# Fitting a minibinder to ribonuclease VapC

This site on the bacterial ribonuclease VapC poses a problem of mixed chemistry. Exposed valines and leucines lie among acidic side chains on one helix, beside a stretch rich in arginine and lysine. A binder has to cover greasy surface while leaving the neighboring charges either partners or water.

Every structure here, like every gain, loss or tie in binding, is computed rather than measured.

Target: MKYLLDTNVLVDYLRKNVRINEDVLESGAGISILTQGELYYGAFKSKAPEVNLVLIDDMISEYGFPVIDIDDKAVLEYARVKANLEEKGKRLEDLDLLIAASALSIKLTLVTRNVKHFERIKGLKLLRV

Starting binder, 63 residues: MTREERIDAIAEVFRRLYKKYKGEHDVDSERFKKRARRVAERFVARGFTPEEFERLLRAFFEN

In silico complex, binder last:
Amino acid sequence: MKYLLDTNVLVDYLRKNVRINEDVLESGAGISILTQGELYYGAFKSKAPEVNLVLIDDMISEYGFPVIDIDDKAVLEYARVKANLEEKGKRLEDLDLLIAASALSIKLTLVTRNVKHFERIKGLKLLRV
Amino acid sequence: MTREERIDAIAEVFRRLYKKYKGEHDVDSERFKKRARRVAERFVARGFTPEEFERLLRAFFEN
Repeated sequence: MKYLLDTNVLVDYLRKNVRINEDVLESGAGISILTQGELYYGAFKSKAPEVNLVLIDDMISEYGFPVIDIDDKAVLEYARVKANLEEKGKRLEDLDLLIAASALSIKLTLVTRNVKHFERIKGLKLLRV
Repeated sequence: MTREERIDAIAEVFRRLYKKYKGEHDVDSERFKKRARRVAERFVARGFTPEEFERLLRAFFEN
């Protein structure tokens, strides 16, 4: 497994005629459990939660995405990255920091539309979509 | 309409709308038909009619 897919990449796939890059899929792509949670949150905020929930689960099953838990290694990376960013007067939301820290902890490349959002995190590999 | 007929009808809606909105060119493949059937079974289990499913799925793609 080489890639971690950010939430917005999956939202674009679900709602729009946007495909996930086949090389990314073939090299191995997973999603954070926090990304799964963000997708479900969006479903519960929608006008048709039951439709959204089924379609989210269908996508995860169809592509066979591993769902990656937040473990002690990810939490340690999160704490280190957060402290480092704050020392430099920079901030990211905790969910974004935890997703980035998960990618760091197991050396995954984060696939995102928002490279500028994550580029300040030292050592994090990014793939722009 | 029997349970099987409802499943078939919802699976047809799924394939048709994915072709229209997602540009899926492989909606008649056995793989995609099995996927559409799995989705349809979940909606039938929740009491959806094919008409309700079509309305909601169109709104999902168009919103």

Each trial alters the template, meaning the best design so far, and substitutions carry forward only when they improve on it.

## G23→T and F60→D

The binder's loop residue G23 makes a backbone hydrogen bond to target R19, while F60, on helix 3, rests against target L14, R15, N52 and L55. Do you expect these substitutions to leave VapC bound more firmly?

No, less firmly, by prediction. No reliable binding pose emerges. Putting a charge against two leucines is probably costly, though threonine may also strain the loop.

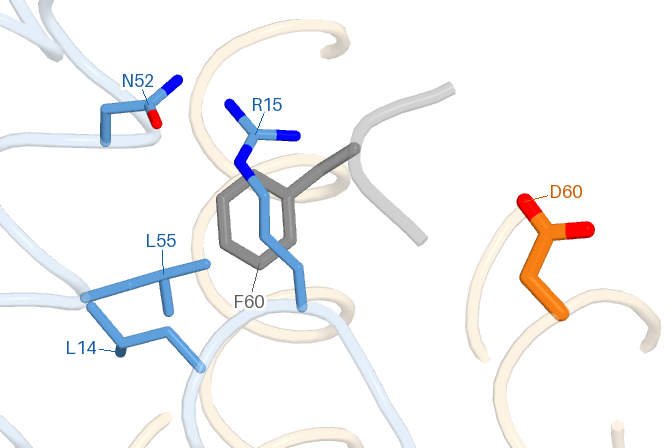
F60→D, laid onto the template's pose, with the old side chain gray, the new one orange, and target L14, R15, N52 and L55 blue. Throughout, dashed lines are the polar contacts of just the one model drawn; only those that persist from model to model count as bonds in the text.

## F61→M

F61, on binder helix 3, only grazes target L14 and R15. Is the methionine variant predicted to outperform the template?

It underperforms. M61 finds no lasting contact, and binder K22 and G23 lose their hydrogen bonds to the target, although other contacts form. The ring may help position this edge of the interface.

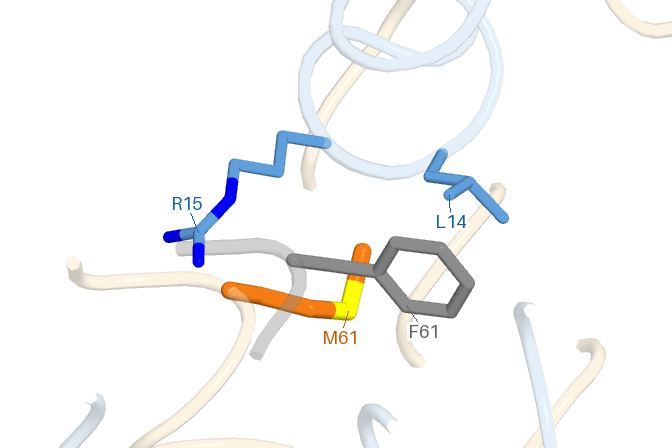
F61→M beside target L14 and R15.

## R42→F

R42, on binder helix 2, lies against target V54 and forms a salt bridge with D57. True or false: phenylalanine would improve predicted binding.

False, it weakens it. F42 still covers target V54, but the bridge disappears, as does one between binder R38 and target E62. Positive charge probably suits this acidic helix better.

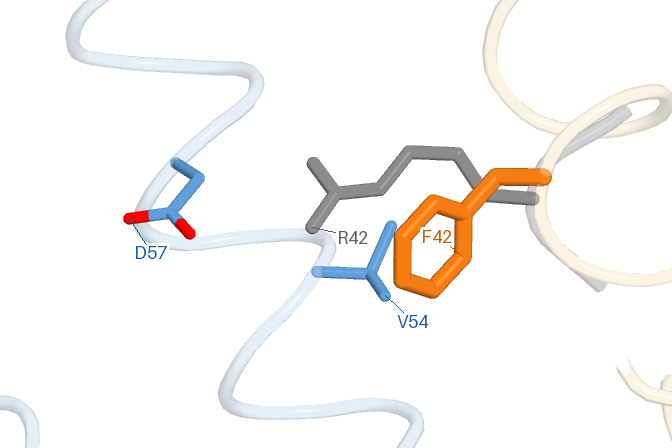
R42→F beside target V54 and D57.

## L56→W and L57→F

On binder helix 3, L56 touches target V51 and L57 brushes target L55. Gain, loss or no change?

A predicted loss, with no dependable pose. The rings may crowd the target helix, but their effects cannot be separated here.

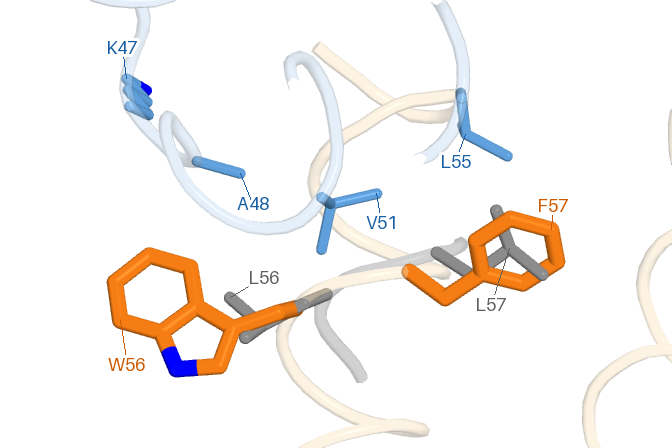
L56→W and L57→F beside target K47, A48, V51 and L55.

## F48→L

F48, in a binder loop, leans on target E50. Would you expect a firmer hold with leucine?

No, the predicted hold is about as firm. L48 scarcely reaches target E50, while binder R46 settles against target V54. The ring seems dispensable in this template, which stays unchanged.

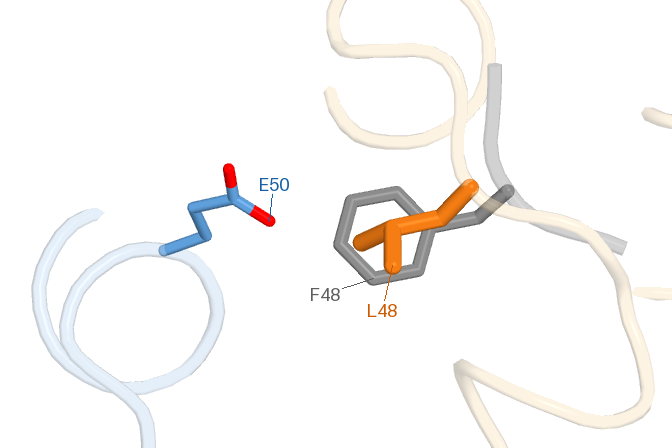
F48→L beside target E50.

## E24→D and F60→A

The binder's loop residue E24 skims target R19, and F60 covers target L14, R15, N52 and L55. Is it correct to say that this variant beats the template in modelled binding?

No, it falls short. D24 gains a salt bridge to target R19, but A60 makes only glancing contacts. Losing the ring's broad packing probably outweighs the new charge pair.

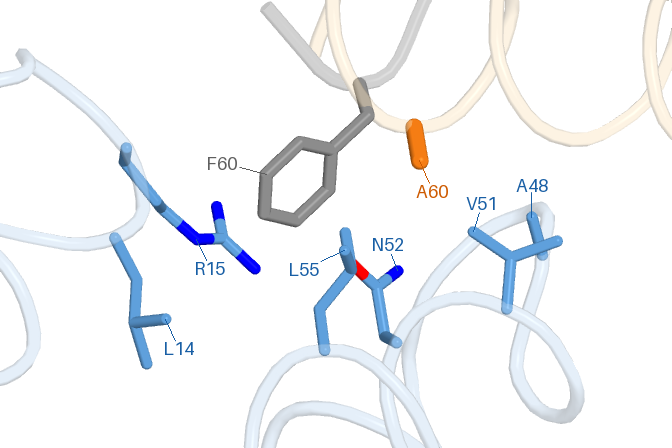
F60→A beside target L14, R15, A48, V51, N52 and L55.

## R46→Y and F48→E

R46, on binder helix 2, lightly touches target E50 and V54, and the loop's F48 rests on E50. True or false: this pair would raise predicted affinity.

False, the two designs roughly tie, and the template stays. Y46 lies against target E50 and V54, while E48 has no stable partner. Added packing may offset what is lost.

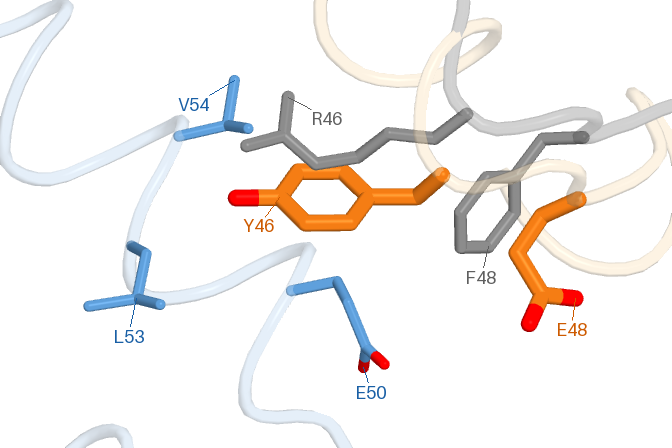
R46→Y and F48→E beside target E50, L53 and V54.

## R35→H and V39→I

On binder helix 2, R35 lies along target D58 and E62, bridging to D58, which V39 also touches. Does predicted binding rise, fall or hold?

It falls. H35 offers target D58 a hydrogen bond in place of the salt bridge, and I39 keeps valine's contact. Short and mostly neutral, histidine probably matches these acids less well, though isoleucine may contribute.

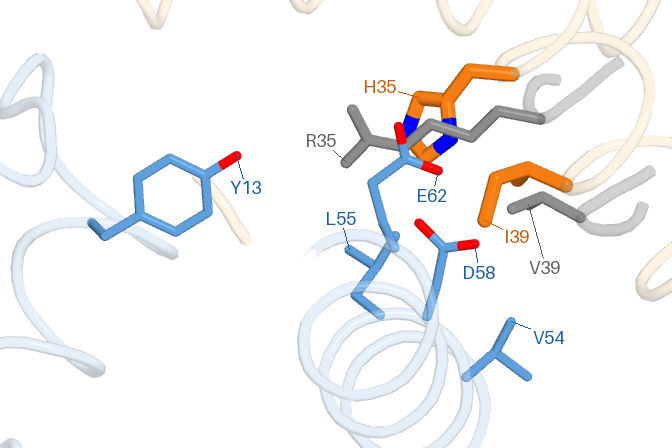
R35→H and V39→I beside target Y13, V54, L55, D58 and E62.

## G23→F and R42→Y

The binder's G23 backbone bonds to target R19, while R42 meets target V54 and D57. What do you think: is VapC held more firmly with rings at both positions?

No, less firmly in the prediction. F23 touches target N17 instead, and Y42 keeps only V54. The lost charge may matter, as with R42→F, and so may the loss of glycine's flexibility.

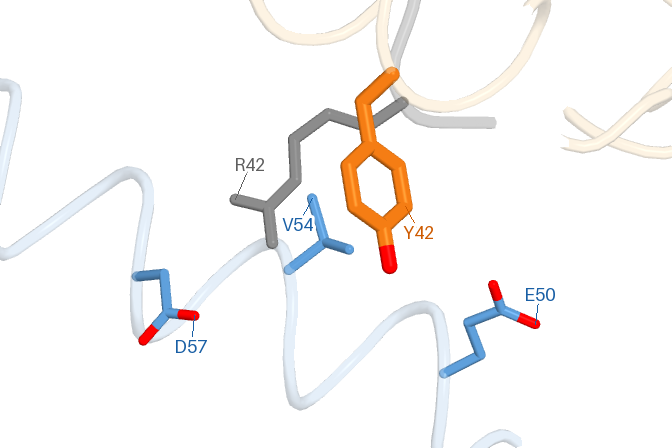
R42→Y beside target E50, V54 and D57.

## Y18→H and R35→K

Y18, on binder helix 1, just reaches target L55, and R35 spans target D58 and E62. Is it fair to expect this variant to outperform the template?

No, it is predicted to underperform. H18 has no persistent contact. K35 bridges both acids and hydrogen-bonds to target Y13, but binder R31 releases target E62. New salt bridges may simply replace others, and either substitution could cause the decline.

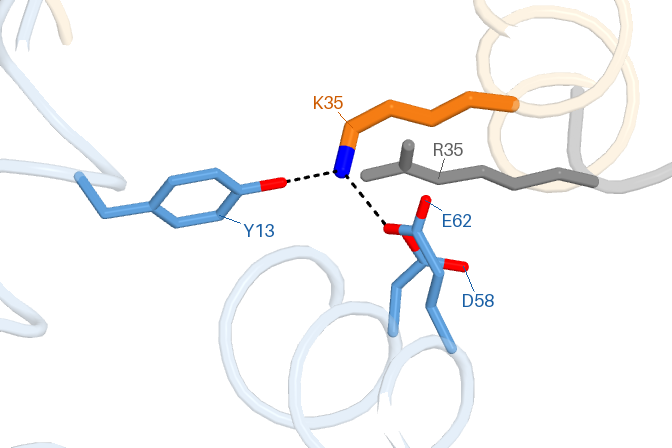
R35→K beside target Y13, D58 and E62.

## F14→Y and L56→Y

F14, on binder helix 1, grazes target L55 and D58, while L56 sits against target V51. True or false: two tyrosines would strengthen modelled binding.

False, it is far weaker, and no trustworthy pose is found. A ring at position 56 may again be too bulky, or the hydroxyl at position 14 may be hard to bury.

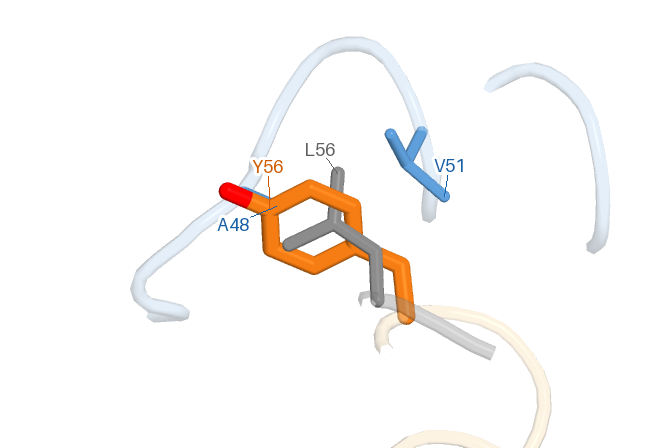
L56→Y beside target A48 and V51.

## L56→D

L56, on binder helix 3, makes a hydrophobic contact with target V51. Gain, loss or no change from aspartate?

A large predicted gain, and this variant becomes the template. D56 fits against target A48 and V51. Binder K22 adds a hydrogen bond to the target's V18 backbone, R46 bridges to target E50, and F61 settles onto target R15. A smaller side chain may let the binder seat better, although the contacts do not explain why a charge is welcome.

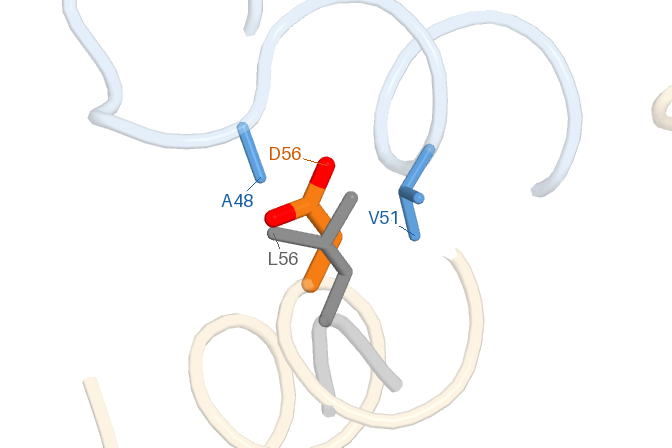
L56→D beside target A48 and V51.

## F43→M and F53→Y

F43, on binder helix 2, covers target V51 and V54, while F53, on helix 3, has no regular target contact. Is it correct that this pair improves on the new template's predicted binding?

Yes, and both substitutions join D56 in the template. M43 keeps both valine contacts, Y53 reaches target V51, and binder Y18 meets target L55. Flexible methionine may make room for tyrosine, but neither can be credited alone.

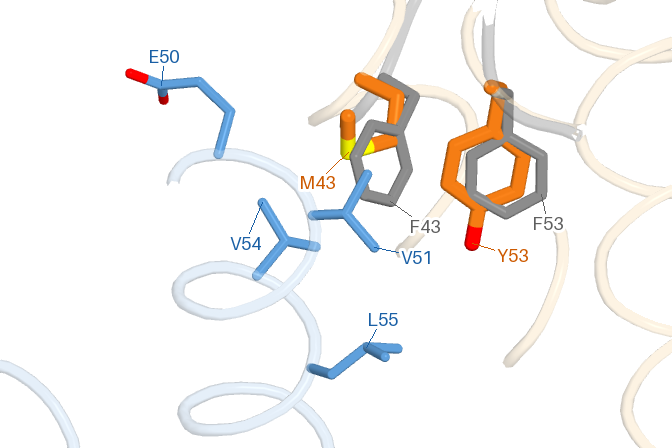
F43→M and F53→Y beside target E50, V51, V54 and L55.

## R35→M and F48→Y

Binder R35 now bridges both target D58 and E62, and F48 touches target E50 and V51. True or false: this variant would bind better in the model.

False, it binds far worse. M35 only brushes target D58, and Y48 retains just E50. Removing the charge between two acids is the likelier cause, since earlier substitutions at position 48 are tolerated.

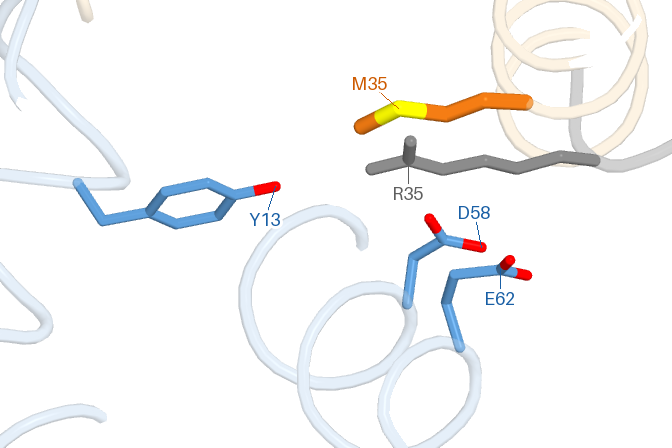
R35→M beside target Y13, D58 and E62.

## R42→N and D56→F

In this template, binder R42 rests on target V54, and D56 on target A48 and V51. Is the result a gain, a loss or a tie?

A computed loss. N42 keeps its contact, F56 touches only target A48, and binder R46 loses its bridge to target E50. Bulk at position 56 and reduced positive charge on helix 2 are both plausible causes.

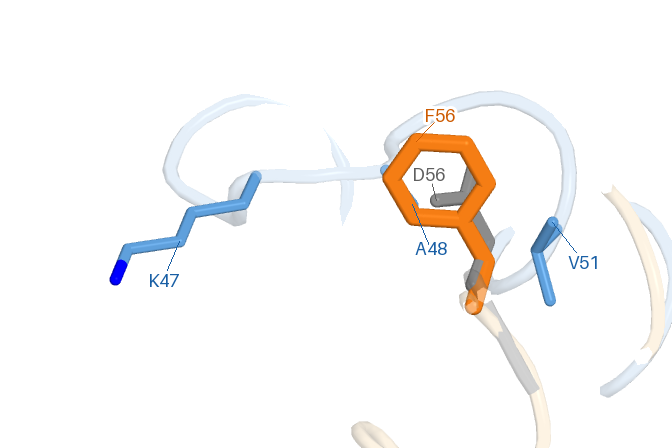
D56→F beside target K47, A48 and V51.

## L57→F and N63→L

L57, on binder helix 3, now contacts target V51, and the terminal N63 skims target R15. Would you predict a firmer grip from these substitutions?

No, the modelled grip is weaker. F57 reaches target V51 and L55, and L63 meets target K47, but binder Y18 and F48 lose their contacts with L55 and V51, respectively. The larger ring may displace its neighbors.

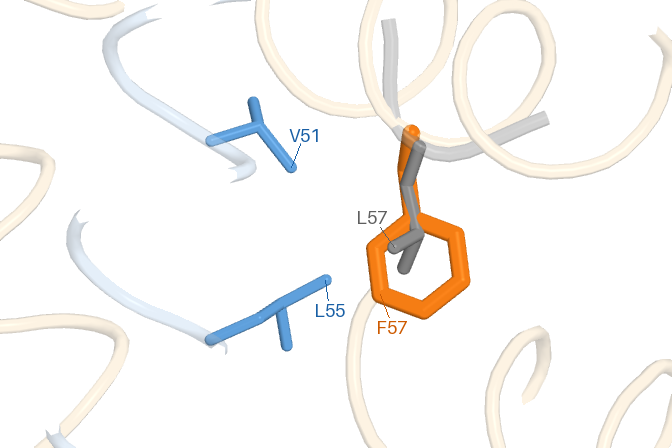
L57→F beside target V51 and L55.

## F61→L

F61, on binder helix 3, now lies against target R15. Can we say that leucine outperforms it in predicted binding?

No, it underperforms by a wide margin. L61 makes no lasting contact, binder K22 lets go of target Y13, and binder R31 approaches the like charge of target R19. As with F61→M, removing the ring seems to unsettle the wider interface.

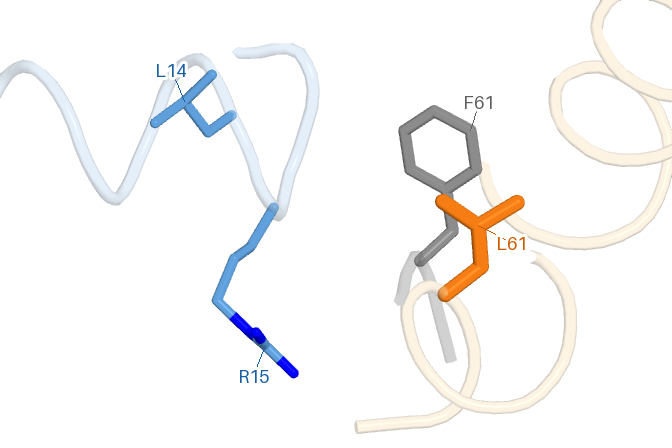
F61→L beside target L14 and R15.

## What VapC asks of a binder

The best design carries L56→D, F43→M and F53→Y, and is predicted to bind far better than the start.

Final binder: MTREERIDAIAEVFRRLYKKYKGEHDVDSERFKKRARRVAERMVARGFTPEEYERDLRAFFEN

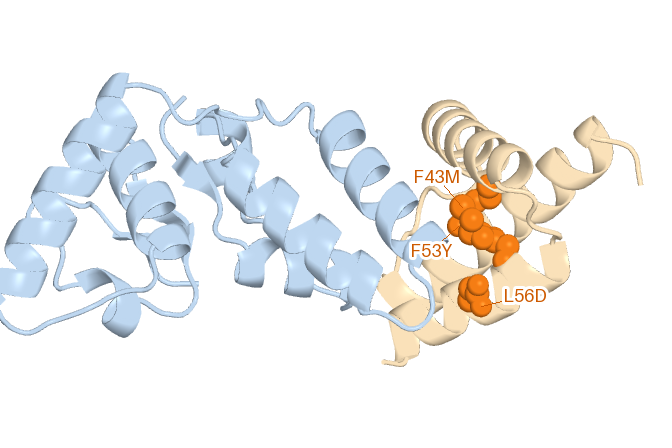
The final complex, with VapC pale blue, the binder pale orange, and side chains that differ from the start as orange spheres.

The predictions favor a hydrophobic center, with binder M43, Y53 and L57 around target V51, and Y18 on target L55. Beside it they favor phenylalanines at binder positions 60 and 61, against target R15, while K22 donates hydrogen bonds to the target backbone. Along helix 2 they favor arginines: R31, R35 and R46 pair with target acids, and R42 lies on target V54 nearby.

At binder position 56, small, polar aspartate fares best of the residues tried, and position 48 appears comparatively tolerant. The predictions discourage replacing F61 with methionine or leucine, or R42 with a ring. They also count against aromatics at positions 56 and 57 and against replacing R35 or F60, although that evidence comes only from paired substitutions.